# Substitutions in a minibinder against a Dyella response regulatory domain-containing protein

Target sequence, possibly one domain of the full protein: MMPEWPTIVLVVKEPERAQQIRTQLNEAGLRNMVLTVRCVNELSRLLRTRESRETPHPVGFVIIESHLWRANFSRLNKVRKEGRAPFLPLMVLFDSTVALERFEQARPFLAGGLLAPFTAQGLIRALERLHRQWLATGESDSCTSWRSAVAGWCTADHAASG

Starting binder, 75 residues: SIAEIFEEVEEKALKARKVYSKIIILKLKLRKVTSPKEKKRIKKRIKKLEKKLEKREKEYDKVLKKLEEAEEEEQ

The predicted pose of the binder on its target:
């Protein structure tokens, strides 16, 4: 059964690191479909191909290694626009707490930072700062904060409509 | 000042992001709906929101350009 939550795309060059990140996402209780690409060119192709479908499974956010993000900073804006996802959130992976702190102080638009390796709690806090409405939480009781965040977004929309 | 322009960039980005998020939620709903009538209604609403997003993207691009120009003047 296809998950109801948006797709996460990992942009990670090395397959072993990509697998570690996929494992960490699964251990955090995320049920989102996760697709892996190795570079920004492949991300561009993925976004454009999915947009051409009648009812594509939307991409909710991208997790990208910091060196790939830095090397492609200006190009990434164009890639998102060409993929018809102009405000697609980016989660940038850092290997250093110092680098992550500098990134967060700069407050980059529609981008969040995440320290690698990360714990479930670290991922949750990073996603709280980014967006809650794309997260799919399982039936695990250990992910109560995910349910509260999703319920909050749904409740806010329902309250507006009455 | 550059700080004030940066705050305006953030405001426009968040405003656009809210519309983008509504579109994503509707696209997910569209995948689960079986009624052709309901599919048509949801597609119509998505198209309306996409036009709204385009307007907010233009507002964002304008303010972002102001920030880039202000940063270049400071060298």
């Amino acid at each position: 059964m296809m998950p109801e939550w948006p797709t996460i795309v990992l942009v990670v060059k090395e397959p072993e690191r990509a697998q570690q990140i996929r494992t960490q996402l699964n251990e955090a209780g995320l049920r989102n479909m996760v697709l892996t690409v190795r570079c920004v060119n492949e991300l561009s192709r993925l976004l454009r191909t999915r947009e051409s479908r009648e009812t594509p499974h939307p991409v909710g956010f991208v997790i990208i290694e910091s060196h790939l993000w830095r090397a492609n900073f200006s190009r990434l804006n164009k890639v998102r626009k060409e993929g018809r996802a102009p405000f697609l959130p980016l989660m940038v992976l850092f290997d250093s707490t110092v680098a992550l702190e500098r990134f967060e102080q700069a407050r980059p638009f529609l981008a969040g930072g995440l320290l690698a390796p990360f714990t479930a709690q670290g991922l949750i806090r990073a996603l709280e700062r980014l967006h809650r409405q794309w997260l799919a939480t399982g039936e695990s009781d250990s992910c109560t904060s995910w349910r509260s965040a999703v319920a909050g977004w749904c409740t806010a929309d329902h309250a507006a409509s009455g | 000042s550059i700080a004030e322009i940066f705050e305006e960039v953030e405001e426009k980005a968040l405003k656009a992001r809210k519309v983008y998020s509504k579109i994503i939620i509707l696209k997910l709903k569209l995948r689960k709906v079986t009624s052709p009538k309901e599919k048509k209604r949801i597609k119509k609403r998505i198209k309306k929101l996409e036009k709204k997003l385009e307007k907010r993207e233009k507002e964002y691009d304008k303010v972002l350009k102001k920030l880039e120009e202000a940063e270049e003047e400071e060298q």

The site combines a largely nonpolar stretch of target loop, A85 to P89, with nearby P58, F109 and the helical residues H131 and W134. Charged target residues such as K81 and R107 also take part. The binder presents two helices, with the first supplying most of the contacts.

Every structure here, and every gain, loss or tie, is computed rather than measured. Each candidate is built on and compared with the reference, the best design so far. Substitutions always refer to the binder.

## S21Y

What happens when a small serine in the first helix becomes tyrosine? Predicted binding is stronger. S21 touches only target W134, whereas Y21 also reaches P89, H131 and V150 and hydrogen-bonds to H131 and the G60 backbone. Binder I25 picks up a contact with W134 as Y20 loses its own. A large ring with a polar tip seems to fill available space and find partners there. S21Y enters the reference.

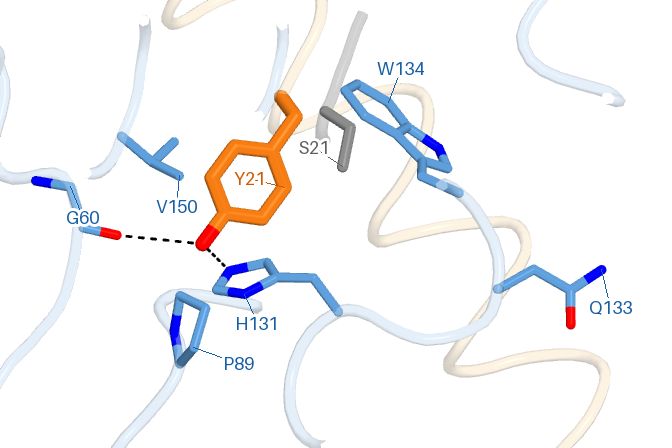
S21Y near target G60, P89, H131, W134 and V150, with the old side chain gray, the new one orange and target residues blue. Here and below, any dashes link polar atoms that lie close in one sampled model; a bond that most other predictions lack is treated as absent in the text.

## L30N

How does asparagine fare in place of L30, late in the first helix? The candidate comes out far behind in the prediction, with no reliable placement on the target. L30 only grazes target T55, so that contact hardly explains the loss. Asparagine is less favorable in helices than leucine, which may matter here.

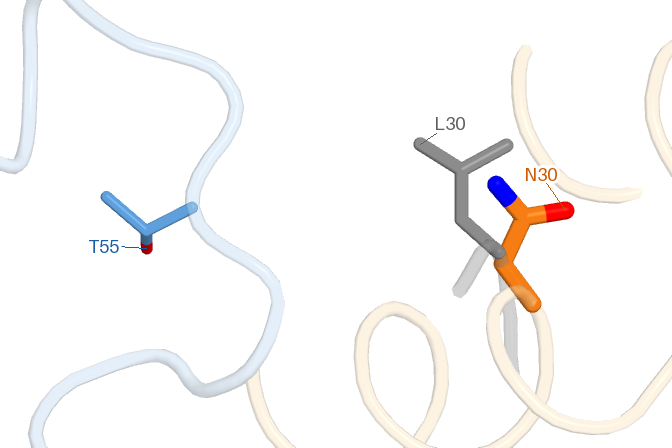
L30N beside target T55.

## K27R

Can arginine stand in for lysine at position 27? Predicted binding is much weaker, and the binder's position becomes uncertain. K27 forms a salt bridge with target E51 and lies against P58. Arginine keeps the charge, so its broader, longer end may be what fits poorly.

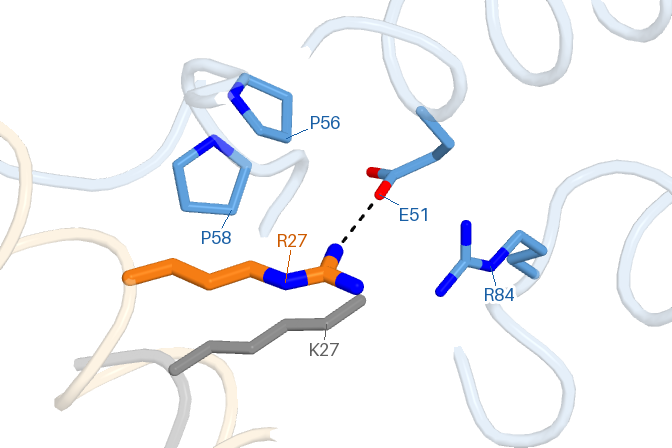
K27R with target E51, P56, P58 and R84.

## E57R

What does reversing the charge at position 57, in the second helix, do? The candidate falls far behind in the prediction and has no dependable pose. E57 pairs with target K81 and rests on P86 and F87. Arginine would put a positive charge beside that lysine, probably turning attraction into repulsion.

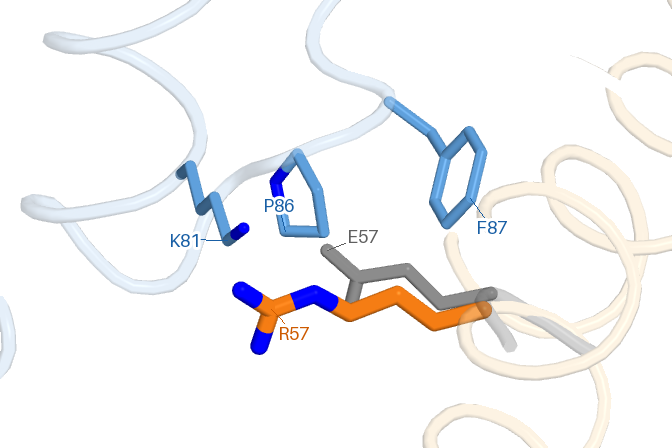
E57R with target K81, P86 and F87.

## Y60F

What follows from removing the hydroxyl of Y60 in the second helix? Predicted binding is weaker. F60 keeps the tyrosine's contact with target F87 and adds F109, while binder I25 loses touch with W134. Y60 has no hydrogen bond to the target to lose, so the contacts offer no clear explanation.

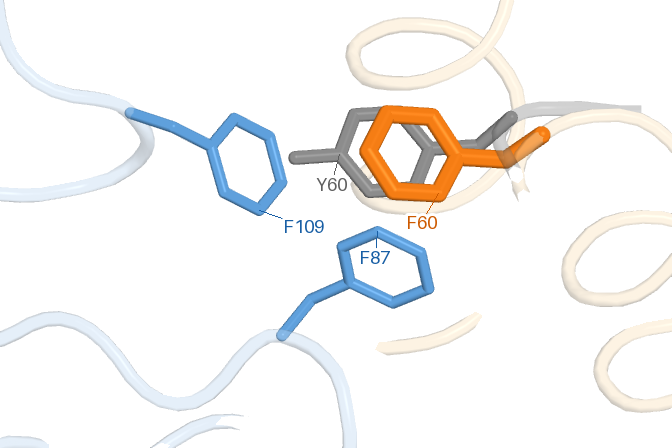
Y60F with target F87 and F109.

## K18N

How does a shorter, neutral side chain do at position 18 of the first helix? It comes out behind in the prediction. Like the lysine, N18 touches target W134, and it adds hydrogen bonds to W134, E139 and S142. Binder I25, however, loses its W134 contact. The new bonds may not repay the cost of displacing water or of placing asparagine in a helix.

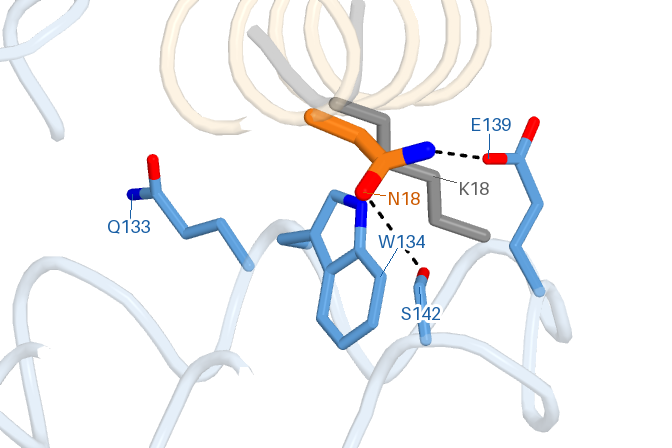
K18N with target Q133, W134, E139 and S142.

## E10Y

What if E10, early in the first helix, becomes tyrosine? Predicted binding is far weaker, and no convincing arrangement of the complex emerges. E10 makes a salt bridge with target R107 and touches F109. A ring could in principle lie against either, but it appears to be a poor exchange for the charge pair.

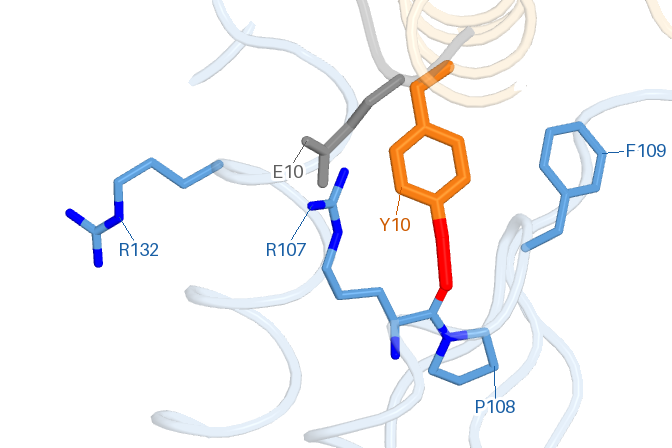
E10Y with target R107, P108, F109 and R132.

## Y20F

Can phenylalanine take over from Y20, in the middle of the first helix? This candidate lands far behind in the prediction, without a trustworthy pose. Y20 sits against target A85, F87 and L88. Only the hydroxyl is removed, which suggests that polarity on the ring matters, although no hydrogen bond from Y20 to the target is seen.

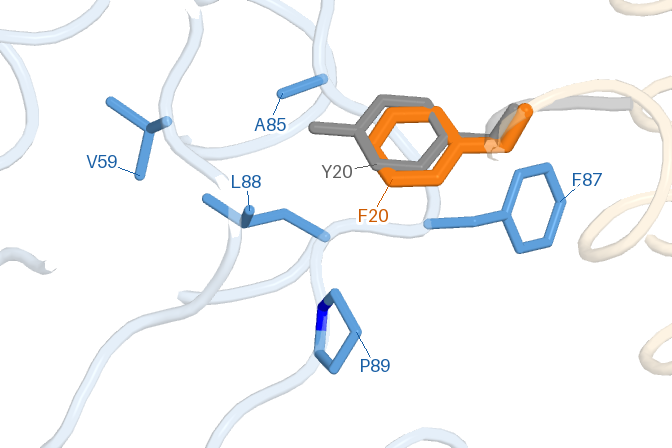
Y20F, laid onto the earlier design's pose, with target V59, A85, F87, L88 and P89.

## R17K

Is lysine interchangeable with arginine at position 17 of the first helix? Predicted binding becomes much weaker, and the binder cannot be placed with confidence. R17 leans on target L110 and hydrogen-bonds to the L130 backbone. Lysine retains the charge but may lack the reach and flat hydrogen-bonding group needed here.

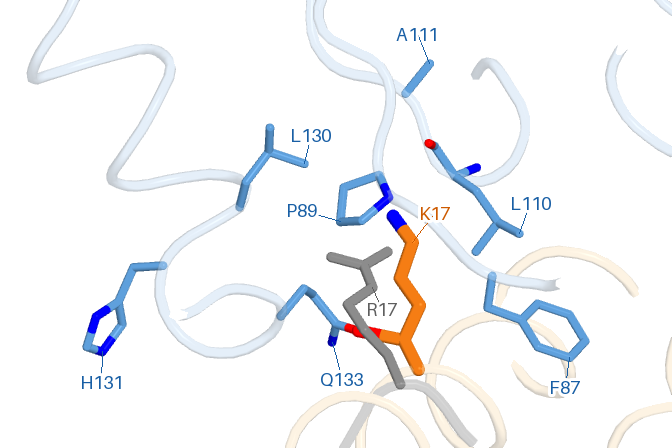
R17K with target F87, P89, L110, L130 and H131.

## E7A, I25N and K27R

How do these first-helix substitutions behave together? The candidate comes out behind in the prediction, and its pose is uncertain. In the reference, E7 has no lasting target contact, I25 touches W134, and K27 engages E51 and P58. K27R is a plausible contributor, given its result alone. The combined loss is smaller than that one, however, and the roles of E7A and I25N cannot be separated.

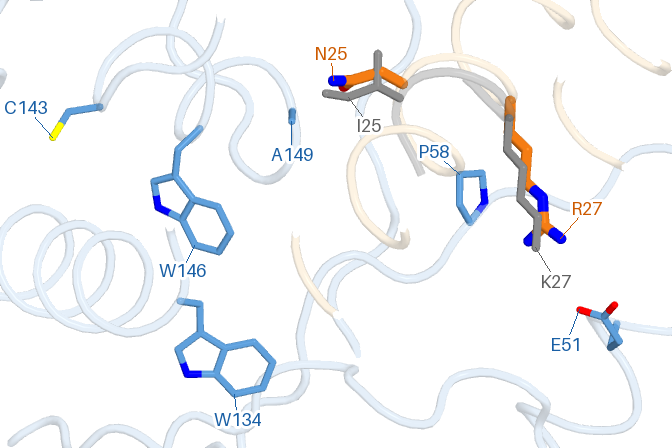
I25N and K27R with target E51, P58, W134 and A149.

## E50Y

What happens when E50 in the second helix becomes tyrosine? Predicted binding is stronger. The salt bridge to target R84 gives way to packing against that arginine and a hydrogen bond to its backbone. Binder R17 also gains a hydrogen bond to the F87 backbone and contact with P89, while L30 settles on T55. A ring may suit R84 better than a charge pair that competes with water. E50Y is carried forward.

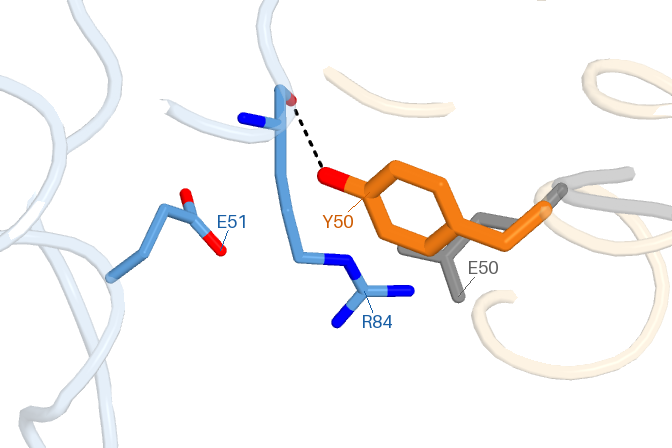
E50Y with target E51 and R84.

## A16G and Y20H

What do smaller residues at positions 16 and 20 of the first helix bring? The candidate comes out far ahead in the prediction, and both substitutions join the reference. G16 only brushes target F87, which A16 rests against. H20 keeps the tyrosine's contact with L88 and exchanges A85 for P89.

In the second helix, binder R56 now meets target F87 and L64 meets F109, while Y50 shifts its hydrogen bond from the R84 backbone to E51. Less bulk may let the binder seat differently, and histidine offers the ring polarity that phenylalanine lacks. Neither substitution is tested alone, so the gain belongs to the pair.

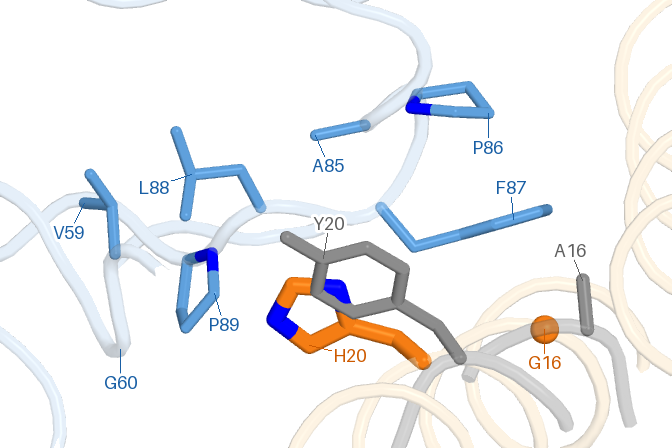
A16G and Y20H with target G60, A85, F87, L88 and P89.

## L28Y, R31Q and Y50F

What comes of altering the end of the first helix along with position 50? Predicted binding is much weaker. Y28 keeps the leucine's contacts with target E4 and W5 but loses P6 and P58. Q31 hydrogen-bonds to the P56 backbone, giving up the arginine's E4 salt bridge, H57 contact and bond to the T55 backbone. F50 stays on R84 but cannot hydrogen-bond to E51, and binder L30 leaves T55. Any of these losses could contribute.

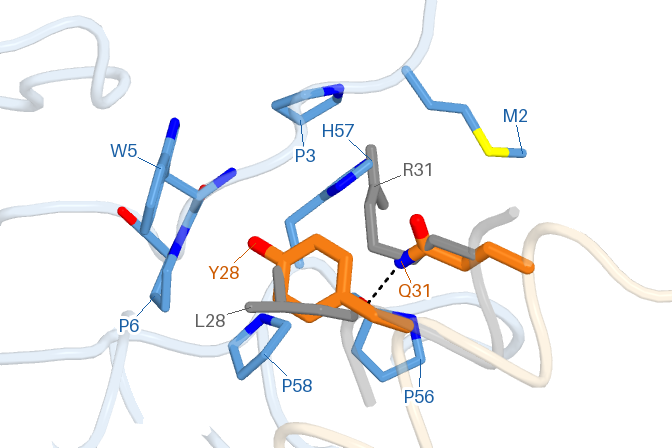
L28Y and R31Q with target W5, P6, P56, H57 and P58.

## E10I, D61N and L64Y

How does the binder respond to neutralizing two acids and enlarging L64? It ends up far behind in the prediction. I10 still touches target F109 but loses the R107 salt bridge. In the second helix, N61 gives up the bridge to K81 and Y64 loses the leucine's F109 contact. Other links also disappear: binder E57 to target K81, Y21's hydrogen bond to H131, and Y60 to L110. Lost charge pairing would agree with E10Y and E57R, though no single substitution can be blamed.

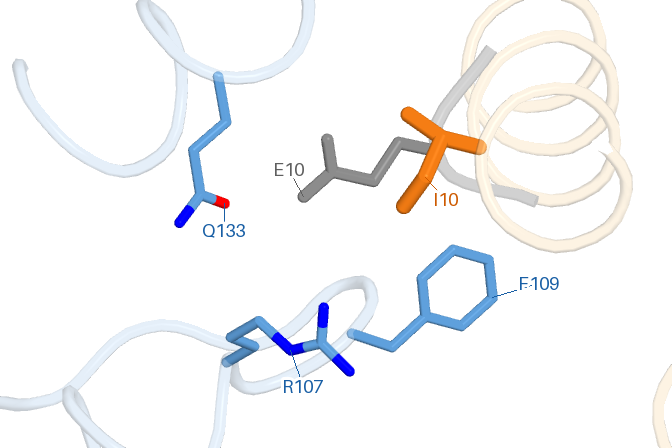
E10I with target R107, F109 and Q133.

## K22Q

What is the effect of glutamine at position 22 in the first helix? Predicted binding is essentially unchanged. Neither side chain holds a lasting contact with the target, which probably explains why the charge matters so little. The reference keeps K22.

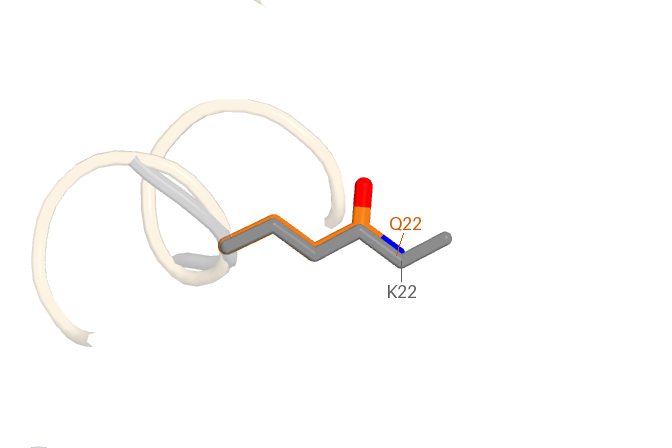
K22Q, with no target residue near enough to be drawn.

## L14A, I24V and L53Q

What results from trimming two first-helix side chains and making position 53 polar? The candidate comes out ahead in the prediction. A14 keeps contact with target Q133 but releases W134 and T137, and V24 retains the isoleucine's contacts with P6 and P58. In the second helix, Q53 stays on P86 and F87 and adds a hydrogen bond to the R84 backbone.

Binder A13 now touches target L110, and Y21 rests against G60, regaining its backbone hydrogen bond. Reduced crowding and the new polar contacts may both help, but their shares are unknown. All three substitutions pass into the reference.

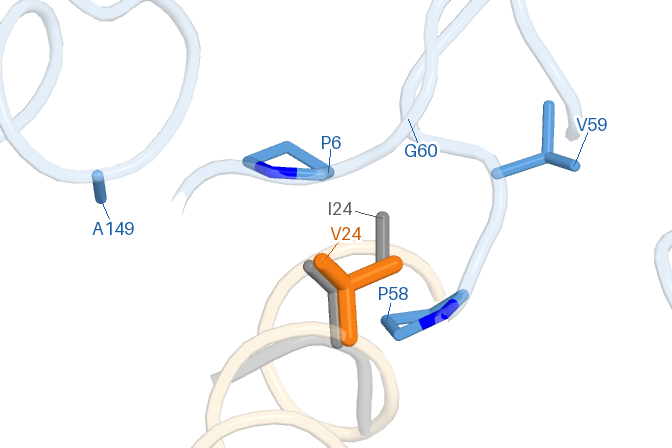
I24V with target P6, P58, V59, G60 and A149.

## L67H

How does histidine compare with leucine at position 67, late in the second helix? The two come out about level in the prediction. Both touch target F109, suggesting that this peripheral contact accepts a polar ring as readily as a nonpolar chain. L67 stays.

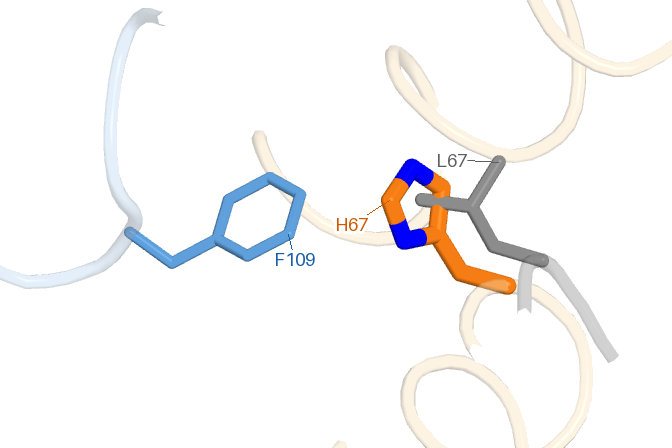
L67H beside target F109.

## R56F

What if R56 in the second helix becomes phenylalanine? Predicted binding stays about the same. Both residues lie against target F87, so providing a surface for that ring may matter more than charge. The reference keeps R56.

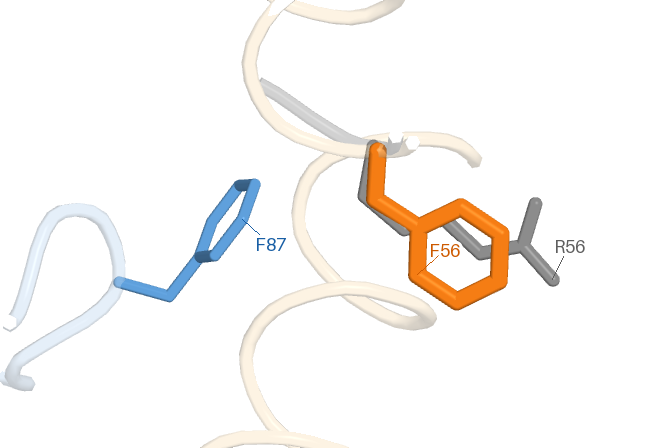
R56F beside target F87.

## The resulting design

The best design carries L14A, A16G, Y20H, S21Y, I24V, E50Y and L53Q. Its predicted binding is much stronger than that of the starting binder, and its interface is modelled with confidence.

Final sequence: SIAEIFEEVEEKAAKGRKVHYKIVILKLKLRKVTSPKEKKRIKKRIKKLYKKQEKREKEYDKVLKKLEEAEEEEQ

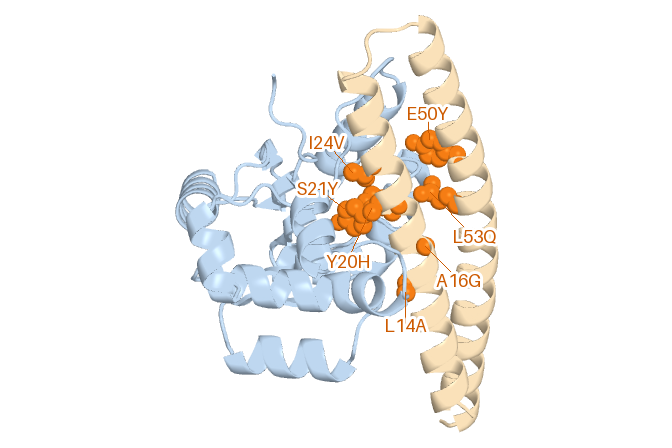
The whole final complex, with the target pale blue, the binder pale orange and side chains that differ from the start as orange spheres.

## What this target wants from a binder

At the center, the predictions favor rings that can also hydrogen-bond. Binder Y21 reaches target P89, H131, W134 and V150, while H20 lies along F87 to P89, and both bond to the G60 backbone in the final model. Arginine is preferred to lysine at binder position 17. Small residues at 14, 16 and 24 belong to favored combinations, although their individual value is untested.

Along the second helix, the predictions favor tyrosine at 50, against target R84, and at 60, against F87. Binder Q53 combines packing on P86 and F87 with a backbone hydrogen bond. Around this center, they favor keeping the charge pairs: binder E10 with target R107, E57 and probably D61 with K81, and K27 with E51. Binder L28 and R31 hold the target's N-terminal and T55 to P58 loops and are best retained, though the evidence comes only from a combined change.

The predictions argue against a positive charge facing target K81, loss of the acid facing R107, arginine at binder position 27, phenylalanine at 20 or 60, and asparagine at 18 or 30. Binder positions 22, 56 and 67 tolerate the alternatives tried. A similar side chain or an extra hydrogen bond is no guarantee of stronger predicted binding, so each substitution needs to be judged along with its effects on the rest of the interface.